The target is a MADF domain from Neoptera.

Target sequence: MNWSDEQTISFIEMYRDRSLLWDPTNSLYKNKNRRHDGLMEIAISFGMEKFDVEKKTKNLQSQFAREKKKEKESGGDEPVGFSRLQL

Starting nanobody, numbered sequentially along its chain: QVQLQESGGGLVQAGGSLRLSCAAAGRTDGIFARGWFRQAPGKEREFVGTMNWSLNITYYADSVKGRFIISRDNAKNTVYLQMNSLKPEDTAVYYCAALRRTGRRNGIDLYWGQGTQVTVSS

Backbone model:
């Protein structure tokens, strides 16, 4: 499954916009039902199981770390979009 | 605010075809993605396919790729699941889902249909 950069950025933005999923100060952070709903919204948008949303996020974080390291070493300038999202 | 009504399920012989429909009613402006899921007896609900026209994503589970096609009729607020070359393992209750923007920053509501039974006999 290969996503375009636009699709990848959109996935990351949807996850970030649901601060209940990653911000411990969000009043809903421990709310299991609201966490379930937040993850399902992303899952349906991108065609995956709810469980796989968090897995995909971790995979993208790892890919971002590799691409940032590669970019630093080779001087590549794509894809800058990941550096803005602070996963 | 949004009601989803599935139809088109039934009994079909292996190798046959069915087309499921999922009509949306109510506040349908702002719906941007529709999906299909299924649940066989004794198994977890599994992803079948999704269409997100805001992001231009159409994606299918590997088990149905090349056999199932999602299509949309905007005038009727309806999505379809065309199921071809059906197999006994496709037997399940099929559910549709919809995502709607609420107009608030990044507000999204999730809606589910009631399900329609598909049974594929060998």
């Amino acid at each position: 499954m290969n996503w375009s950069d636009e699709q990848t950025i959109s996935f990351i933005e949807m996850y970030r916009d649901r601060s209940l999923l990653w911000d411990p100060t969000n009043s809903l952070y421990k709310n299991k039902n609201r966490r379930h709903d937040g993850l399902m919204e992303i899952a349906i948008s991108f065609g995956m199981e709810k469980f796989d949303v968090e897995k995909k996020t971790k995979n993208l974080q790892s890919q971002f770390a590799r691409e940032k390291k590669k970019e630093k070493e080779s001087g590549g300038d794509e894809p800058v979009g990941f550096s803005r999202l602070q996963l | 605010q949004v009601q989803l009504q599935e139809s088109g399920g039934g009994l079909v012989q292996a190798g046959g075809s069915l087309r499921l429909s999922c009509a949306a009613a109510g506040r349908t402006d702002g719906i941007f993605a529709r999906g299909w899921f299924r649940q066989a007896p004794g198994k977890e609900r599994e992803f079948v396919g999704t269409m997100n026209w805001s992001l231009n994503i159409t994606y299918y589970a590997d088990s149905v790729k090349g056999r199932f096609i999602i299509s949309r009729d905007n005038a009727k607020n309806t999505v379809y699941l065309q199921m071809n070359s059906l197999k006994p393992e496709d037997t399940a209750v099929y559910y549709c889902a919809a995502l709607r923007r609420t107009g608030r920053r990044n507000g999204i509501d999730l809606y589910w249909g009631q399900g329609t039974q598909v049974t594929v006999s060998s």

All structures and changes in binding described here are computed, and none has been measured.

What happens when the nanobody receives the swaps Tyr59→Phe, Asn106→Arg, Asp109→Tyr and Leu110→Asn? Tyr59, in CDR2, rests on the target's Met1 and Gly47. In CDR3, Asn106 hydrogen-bonds to target Asp17, Asp109 has no steady partner, and Leu110 grazes target Met40, Glu41 and Ile44.

Result: The mutant scores below the starting design, which remains the parent sequence, the best so far. No reliable binding pose emerges. Arginine could in principle pair with Asp17, but may be too long to replace asparagine.

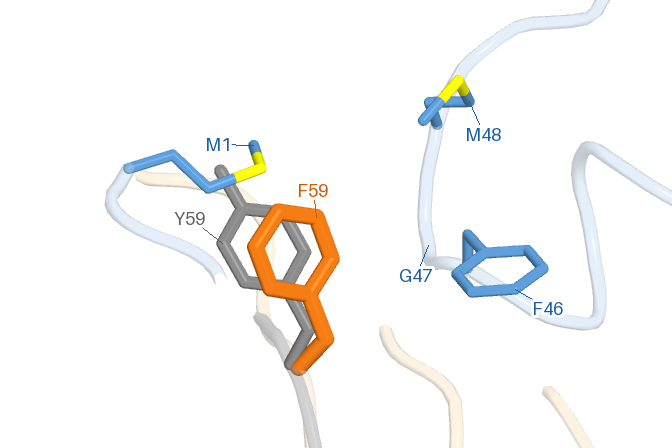
Tyr59→Phe overlaid on the parent's pose near target Met1, Phe46, Gly47 and Met48, with the old side chain gray, the new one orange and target residues blue. These views use one predicted model apiece and draw its polar contacts as dashes; the text follows the consensus of the predictions, so the two can differ.

How does the nanobody fare with Phe32→Gln, Tyr59→Trp, Arg105→Tyr and Leu110→Tyr? Phe32, in CDR1, brushes target Ser45, and Arg105, in CDR3, forms a salt bridge with target Asp17. Tyr59 and Leu110 sit as before.

Result: Predicted binding is reduced, and the swaps are dropped. The mutant cannot be placed with confidence, though the lost charge pair or the bulkier rings may contribute.

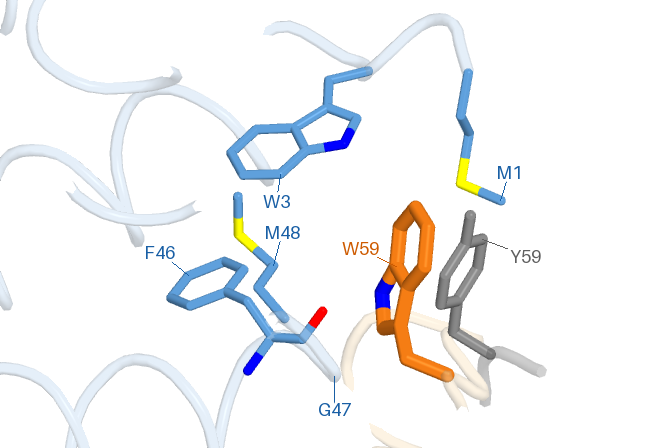
Tyr59→Trp near target Met1, Trp3, Phe46 and Gly47.

What do Thr50→Asn and Asn52→Asp do in CDR2? The original residues hydrogen-bond to the target's backbone at Ile44 and Ser45 respectively, and Thr50 also lies against target Gly47.

Result: The pair is expected to hurt, so the parent stays. The pose is uncertain. Backbone carbonyls at a helix end need hydrogen-bond donors, and aspartate, unlike asparagine, normally offers none.

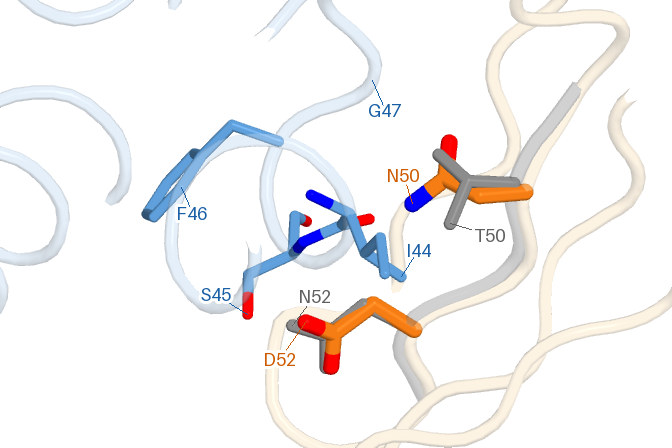
Thr50→Asn and Asn52→Asp overlaid on the parent's pose beside target Ile44, Ser45, Phe46 and Gly47.

What follows from Phe32→Trp, Trp53→Phe, Ile108→Ser and Asp109→Lys? Phe32 brushes target Ser45, and Ile108, in CDR3, presses on target Glu41. Trp53, in CDR2, and Asp109 have no steady partners.

Result: This mutant scores above the parent and replaces it. Trp32 lies on target Met14, Ser108 hydrogen-bonds to target Arg18, Lys109 grazes target Glu41, and Phe53 stays free. The binder's CDR2 contacts also rearrange, with Tyr59 gaining a hydrogen bond to target Gln7. A hydroxyl plausibly suits the charged Arg18 and Glu41 better than isoleucine does, but no swap can be credited alone.

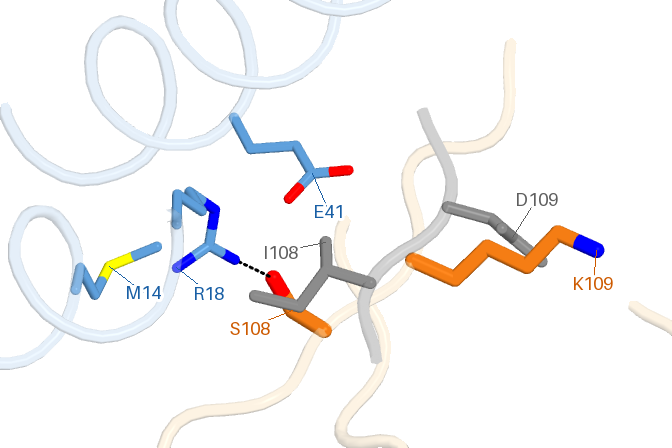
Ile108→Ser and Asp109→Lys with target Met14, Arg18 and Glu41.

What is the effect of Gly103→Ser and Gly107→Ser? Neither CDR3 glycine is in steady contact with the target.

Result: The swaps are predicted to be harmful and are discarded. No dependable pose is found, and the contacts offer no explanation. Perhaps the loop needs glycine's backbone freedom at one of these sites.

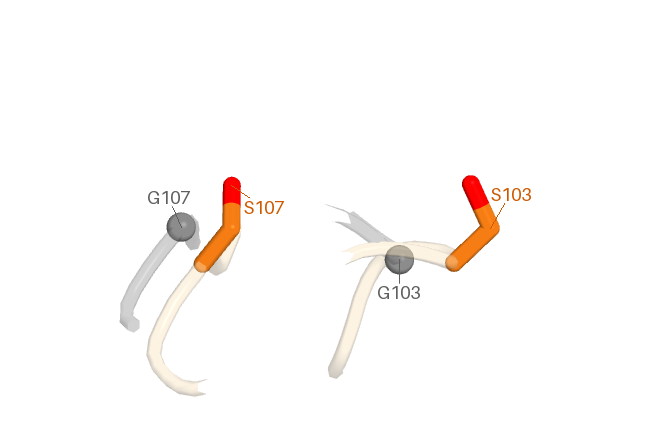
Gly107→Ser and Gly103→Ser, with no target residue close enough to draw.

How do Tyr59→Val and Ser108→Asn compare with the parent? Tyr59 covers target Met1, Phe46 and Gly47 and hydrogen-bonds to Gln7, while Ser108 hydrogen-bonds to target Arg18.

Result: The mutant scores below the parent, which is kept. Its placement is unclear, but valine has neither tyrosine's reach nor its hydroxyl, a likely cost.

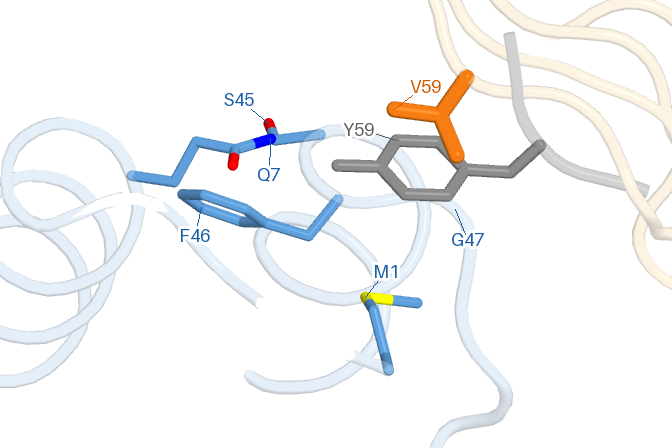
Tyr59→Val near target Met1, Gln7, Phe46 and Gly47.

What comes of Thr50→Leu with Leu55→Ile? Thr50 bonds to the backbone of target Ile44, and Leu55, in CDR2, nestles against target Glu6, Gln7 and Phe46.

Result: Predicted binding is greatly reduced, no firm pose remains, and the parent stands. Leucine cannot make threonine's side-chain hydrogen bond, and isoleucine's earlier branch point may fit the target helix poorly.

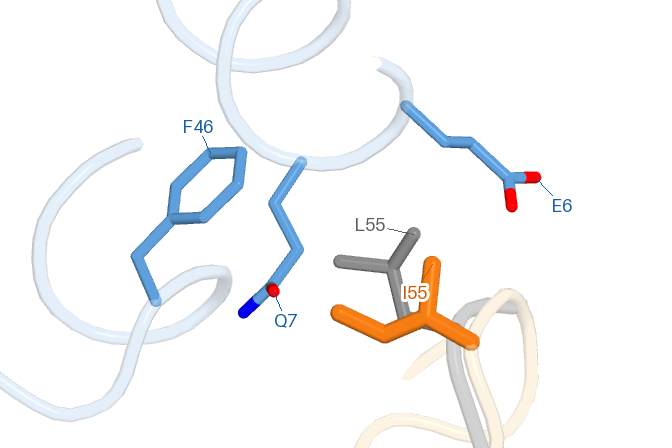
Leu55→Ile overlaid on the parent's pose by target Glu6, Gln7 and Phe46.

What happens with Ser54→Arg in CDR2 and Gly103→Ser in CDR3? Neither original residue steadily touches the target.

Result: Predicted binding is greatly improved, and this mutant becomes the parent sequence. Neither new residue has a steady partner. Binder Leu55 gains target Ser10, while Trp32 loosens from target Met14 and Leu99 from target Ser45. These changes do not explain the gain, though arginine might be attracted from a distance to this acidic face. Ser103 is evidently acceptable here, casting suspicion on Gly107→Ser in the earlier pair.

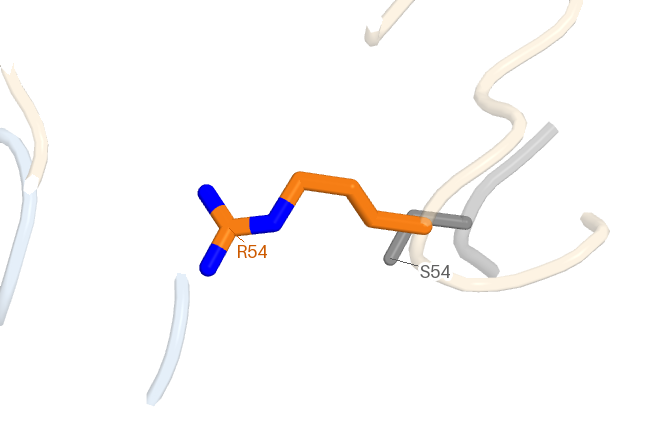
Ser54→Arg, with no target residue close enough to draw.

How does the nanobody respond to Gly35→Met, Leu55→Phe, Arg105→Met and Ser108→Gly? Gly35, in CDR1, is just within reach of target Ile44, as Arg105 now is of target Asp17. Leu55 meets target Glu6, Gln7, Ser10 and Phe46, and Ser108 hydrogen-bonds to target Arg18 and Glu41.

Result: The set is expected to hurt and is not kept. The pose shifts. Met35 rests on target Ile44, Phe55 on Glu6 and Ile9, and Met105 on Asp17, with backbone bonds to target Ser19. Gly108 bonds only to Glu41, through its backbone, and binder Thr50 loses its bond to Ile44. The new contacts apparently fail to repay those displaced.

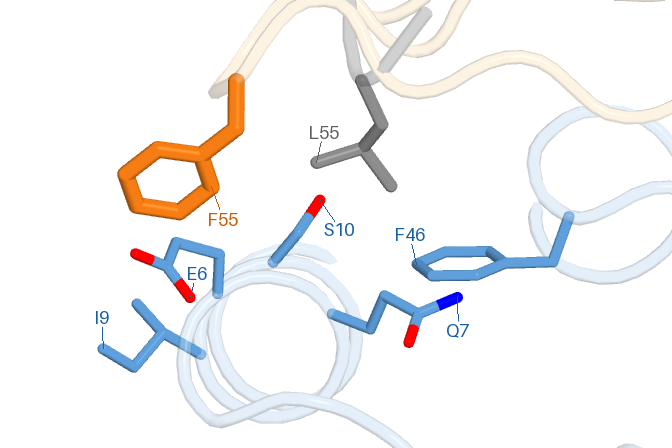
Leu55→Phe with target Glu6, Gln7, Ile9, Ser10 and Phe46.

What do Ala33→Val, Thr50→Tyr, Leu99→Asn and Asn106→Tyr bring? Target Ile44 is grazed by Ala33 in CDR1, bonded by Thr50 and covered by Leu99 in CDR3, which also meets target Glu41. Asn106 hydrogen-bonds to target Asp17 and, through its backbone, to Arg18.

Result: The mutant scores far below the parent and is set aside. It has no trustworthy pose. Three swaps surround Ile44, so crowding and lost hydrophobic contact there are plausible causes.

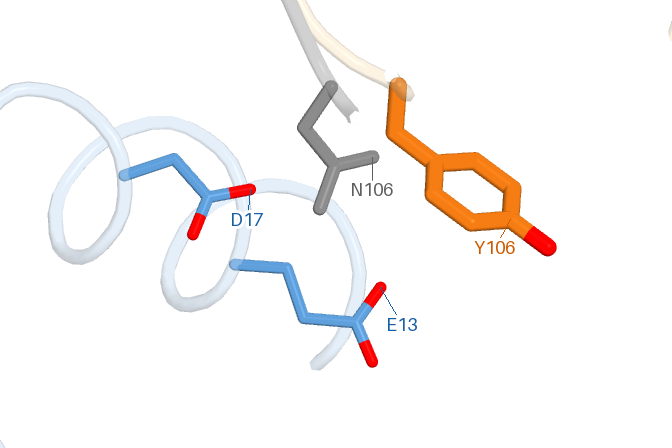
Asn106→Tyr overlaid on the parent's pose near target Glu13 and Asp17.

What about Leu99→Ser with Asn106→Asp? Leu99 lies against target Glu41 and Ile44, and Asn106 holds target Asp17 and Arg18.

Result: These swaps are predicted to be very harmful, leaving the parent in place. In a shifted pose, Ser99 only skims target Met14, Glu41 and Ser45, and Asp106 moves toward the target's Leu28 and Arg34. Binder Arg54 gains a salt bridge to target Glu13. Serine is probably too small to cover Ile44, and aspartate would be repelled by Asp17.

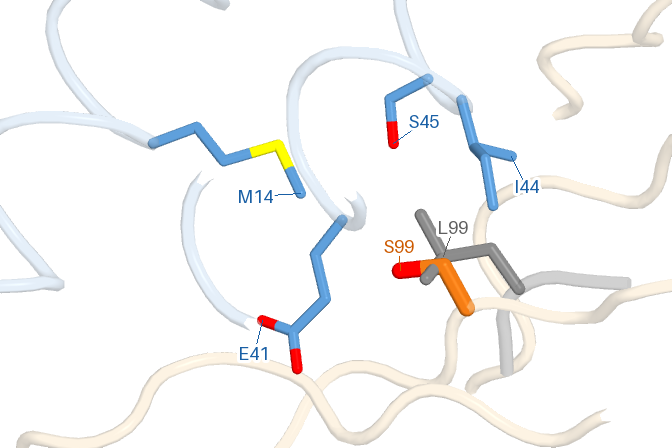
Leu99→Ser with target Met14, Glu41, Ile44 and Ser45.

What if Trp32→Phe, Phe53→Trp and Lys109→Asp restore three starting residues, alongside Arg34→Met in CDR1? Trp32 lightly touches target Met14, and Lys109 target Glu41. Binder Arg34 and Phe53 have no steady partners.

Result: Predicted binding is reduced, so the parent is retained. Phe32 brushes target Ser45, and the other three new residues make no steady contact. Binder Leu55 loses target Glu6 and Gln7, and Phe47 trades its backbone bond to target Glu49 for simple contact. Removing two positive charges and adding a negative one may be unfavorable against this acidic surface.

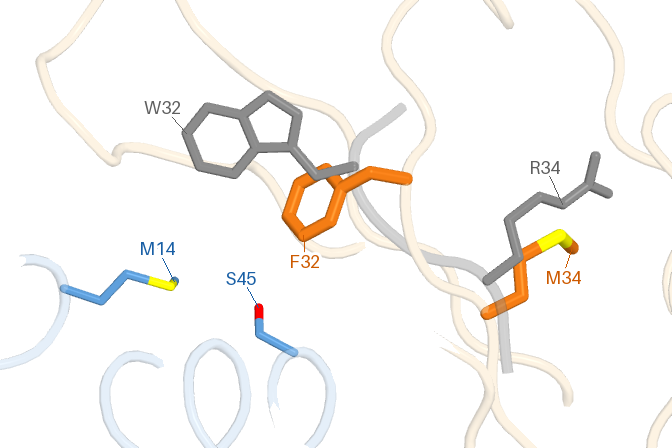
Trp32→Phe and Arg34→Met with target Met14 and Ser45.

How do Thr50→Ile, Leu55→Tyr, Ala97→Leu and Asn106→Pro fare? Thr50 bonds to target Ile44, which Ala97 in CDR3 grazes. Leu55 sits between target Phe46 and the first helix, and Asn106 bonds to target Asp17 and Arg18.

Result: The combination is expected to hurt badly and is dropped. No convincing pose appears. Isoleucine lacks threonine's hydroxyl and proline cannot donate a hydrogen bond, so two polar anchors are probably lost.

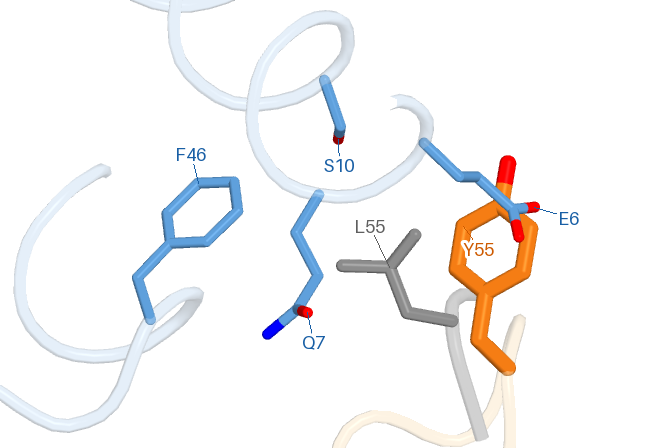
Leu55→Tyr overlaid on the parent's pose among target Glu6, Gln7, Ser10 and Phe46.

What follows from Leu55→His, Tyr59→Gln, Ser108→Arg and Lys109→Arg? Leu55 and Tyr59 both contact target Gln7 and Phe46. Ser108 links target Arg18 and Glu41, and Lys109 skims the latter.

Result: This mutant scores far below the parent, which carries on. Its pose is unresolved. More polar residues may cover Phe46 poorly, and Arg108 would bring a like charge near Arg18.

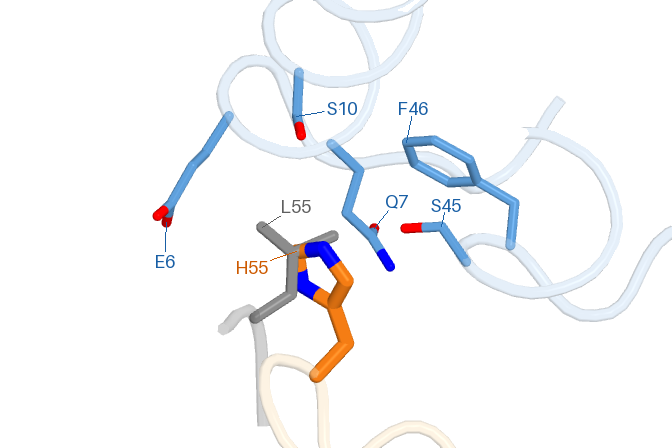
Leu55→His near target Glu6, Gln7, Ser10 and Phe46.

What is the effect of Phe53→Trp with Lys109→Asn? Phe53 has no steady partner, and Lys109 only brushes target Glu41.

Result: Predicted binding is sharply reduced, with no reliable pose, and neither swap is kept. Such sparse contacts do not explain the drop. Loop shape or lost positive charge could matter, although the earlier mutant with Trp53 and Asp109 did keep a pose.

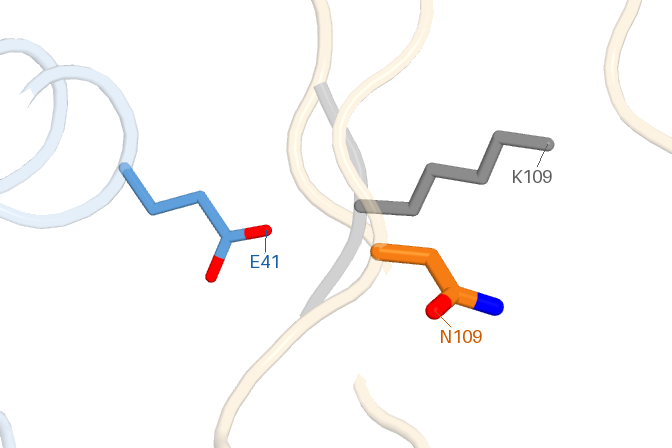
Lys109→Asn beside target Glu41.

What happens with Tyr59→Arg and Gly107→Lys? Tyr59 hydrogen-bonds to target Gln7 and lies over Phe46 and Gly47, while Gly107 grazes target Arg18.

Result: The pair is predicted to be very harmful, and the parent remains. Arg59 rests on target Met1 and Gly47 and bonds to the Phe46 backbone, and Lys107 bonds to the backbone of target Asp17. The Gln7 bond disappears, as does binder Ser108's bond to target Glu41. Added positive charge seems not to compensate for disturbing these contacts.

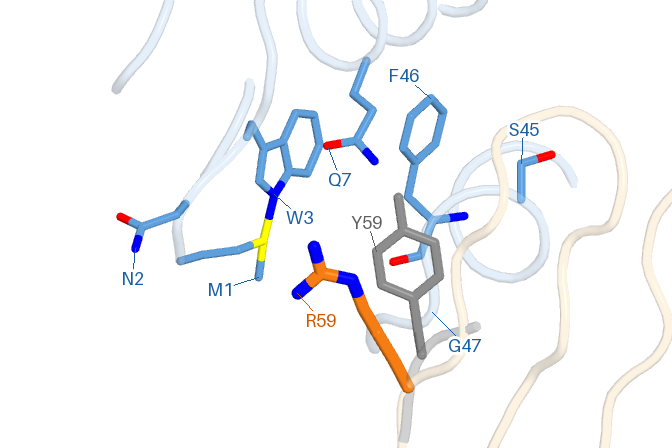
Tyr59→Arg with target Met1, Gln7, Phe46 and Gly47.

The best design overall carries Phe32→Trp, Trp53→Phe, Ser54→Arg, Gly103→Ser, Ile108→Ser and Asp109→Lys. It scores far above the start, with a moderately confident predicted interface.

Final sequence: QVQLQESGGGLVQAGGSLRLSCAAAGRTDGIWARGWFRQAPGKEREFVGTMNFRLNITYYADSVKGRFIISRDNAKNTVYLQMNSLKPEDTAVYYCAALRRTSRRNGSKLYWGQGTQVTVSS

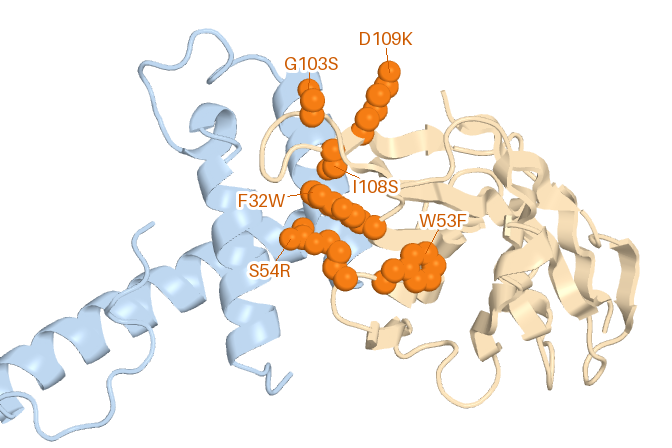
The whole final complex, with the target pale blue, the binder pale orange and side chains that differ from the start as orange spheres.

Against this target, the predictions favor hydrophobic cover for the helix bearing Met40 and Ile44, supplied by the binder's Leu99, Leu110 and framework Phe37 and Trp112. At that helix's end they favor small hydrogen-bond donors, Thr50 and Asn52, facing the target backbone, with framework Phe47 over target Gly47. Around target Gln7 and Phe46, they favor aliphatic Leu55 and Ile57 and the ring and hydroxyl of Tyr59. The target's charged Asp17, Arg18 and Glu41 are best met by compact, neutral, polar residues, Asn106 and Ser108.

The predictions lean toward positive charge at peripheral binder positions 54 and 109 and toward keeping Gly107. They disfavor bulky or nonpolar replacements for Thr50, reshaping Leu55 or Tyr59, small polar residues at 99, and acids at 52 or 106. Because every mutant combines several swaps, each of these preferences is an inference.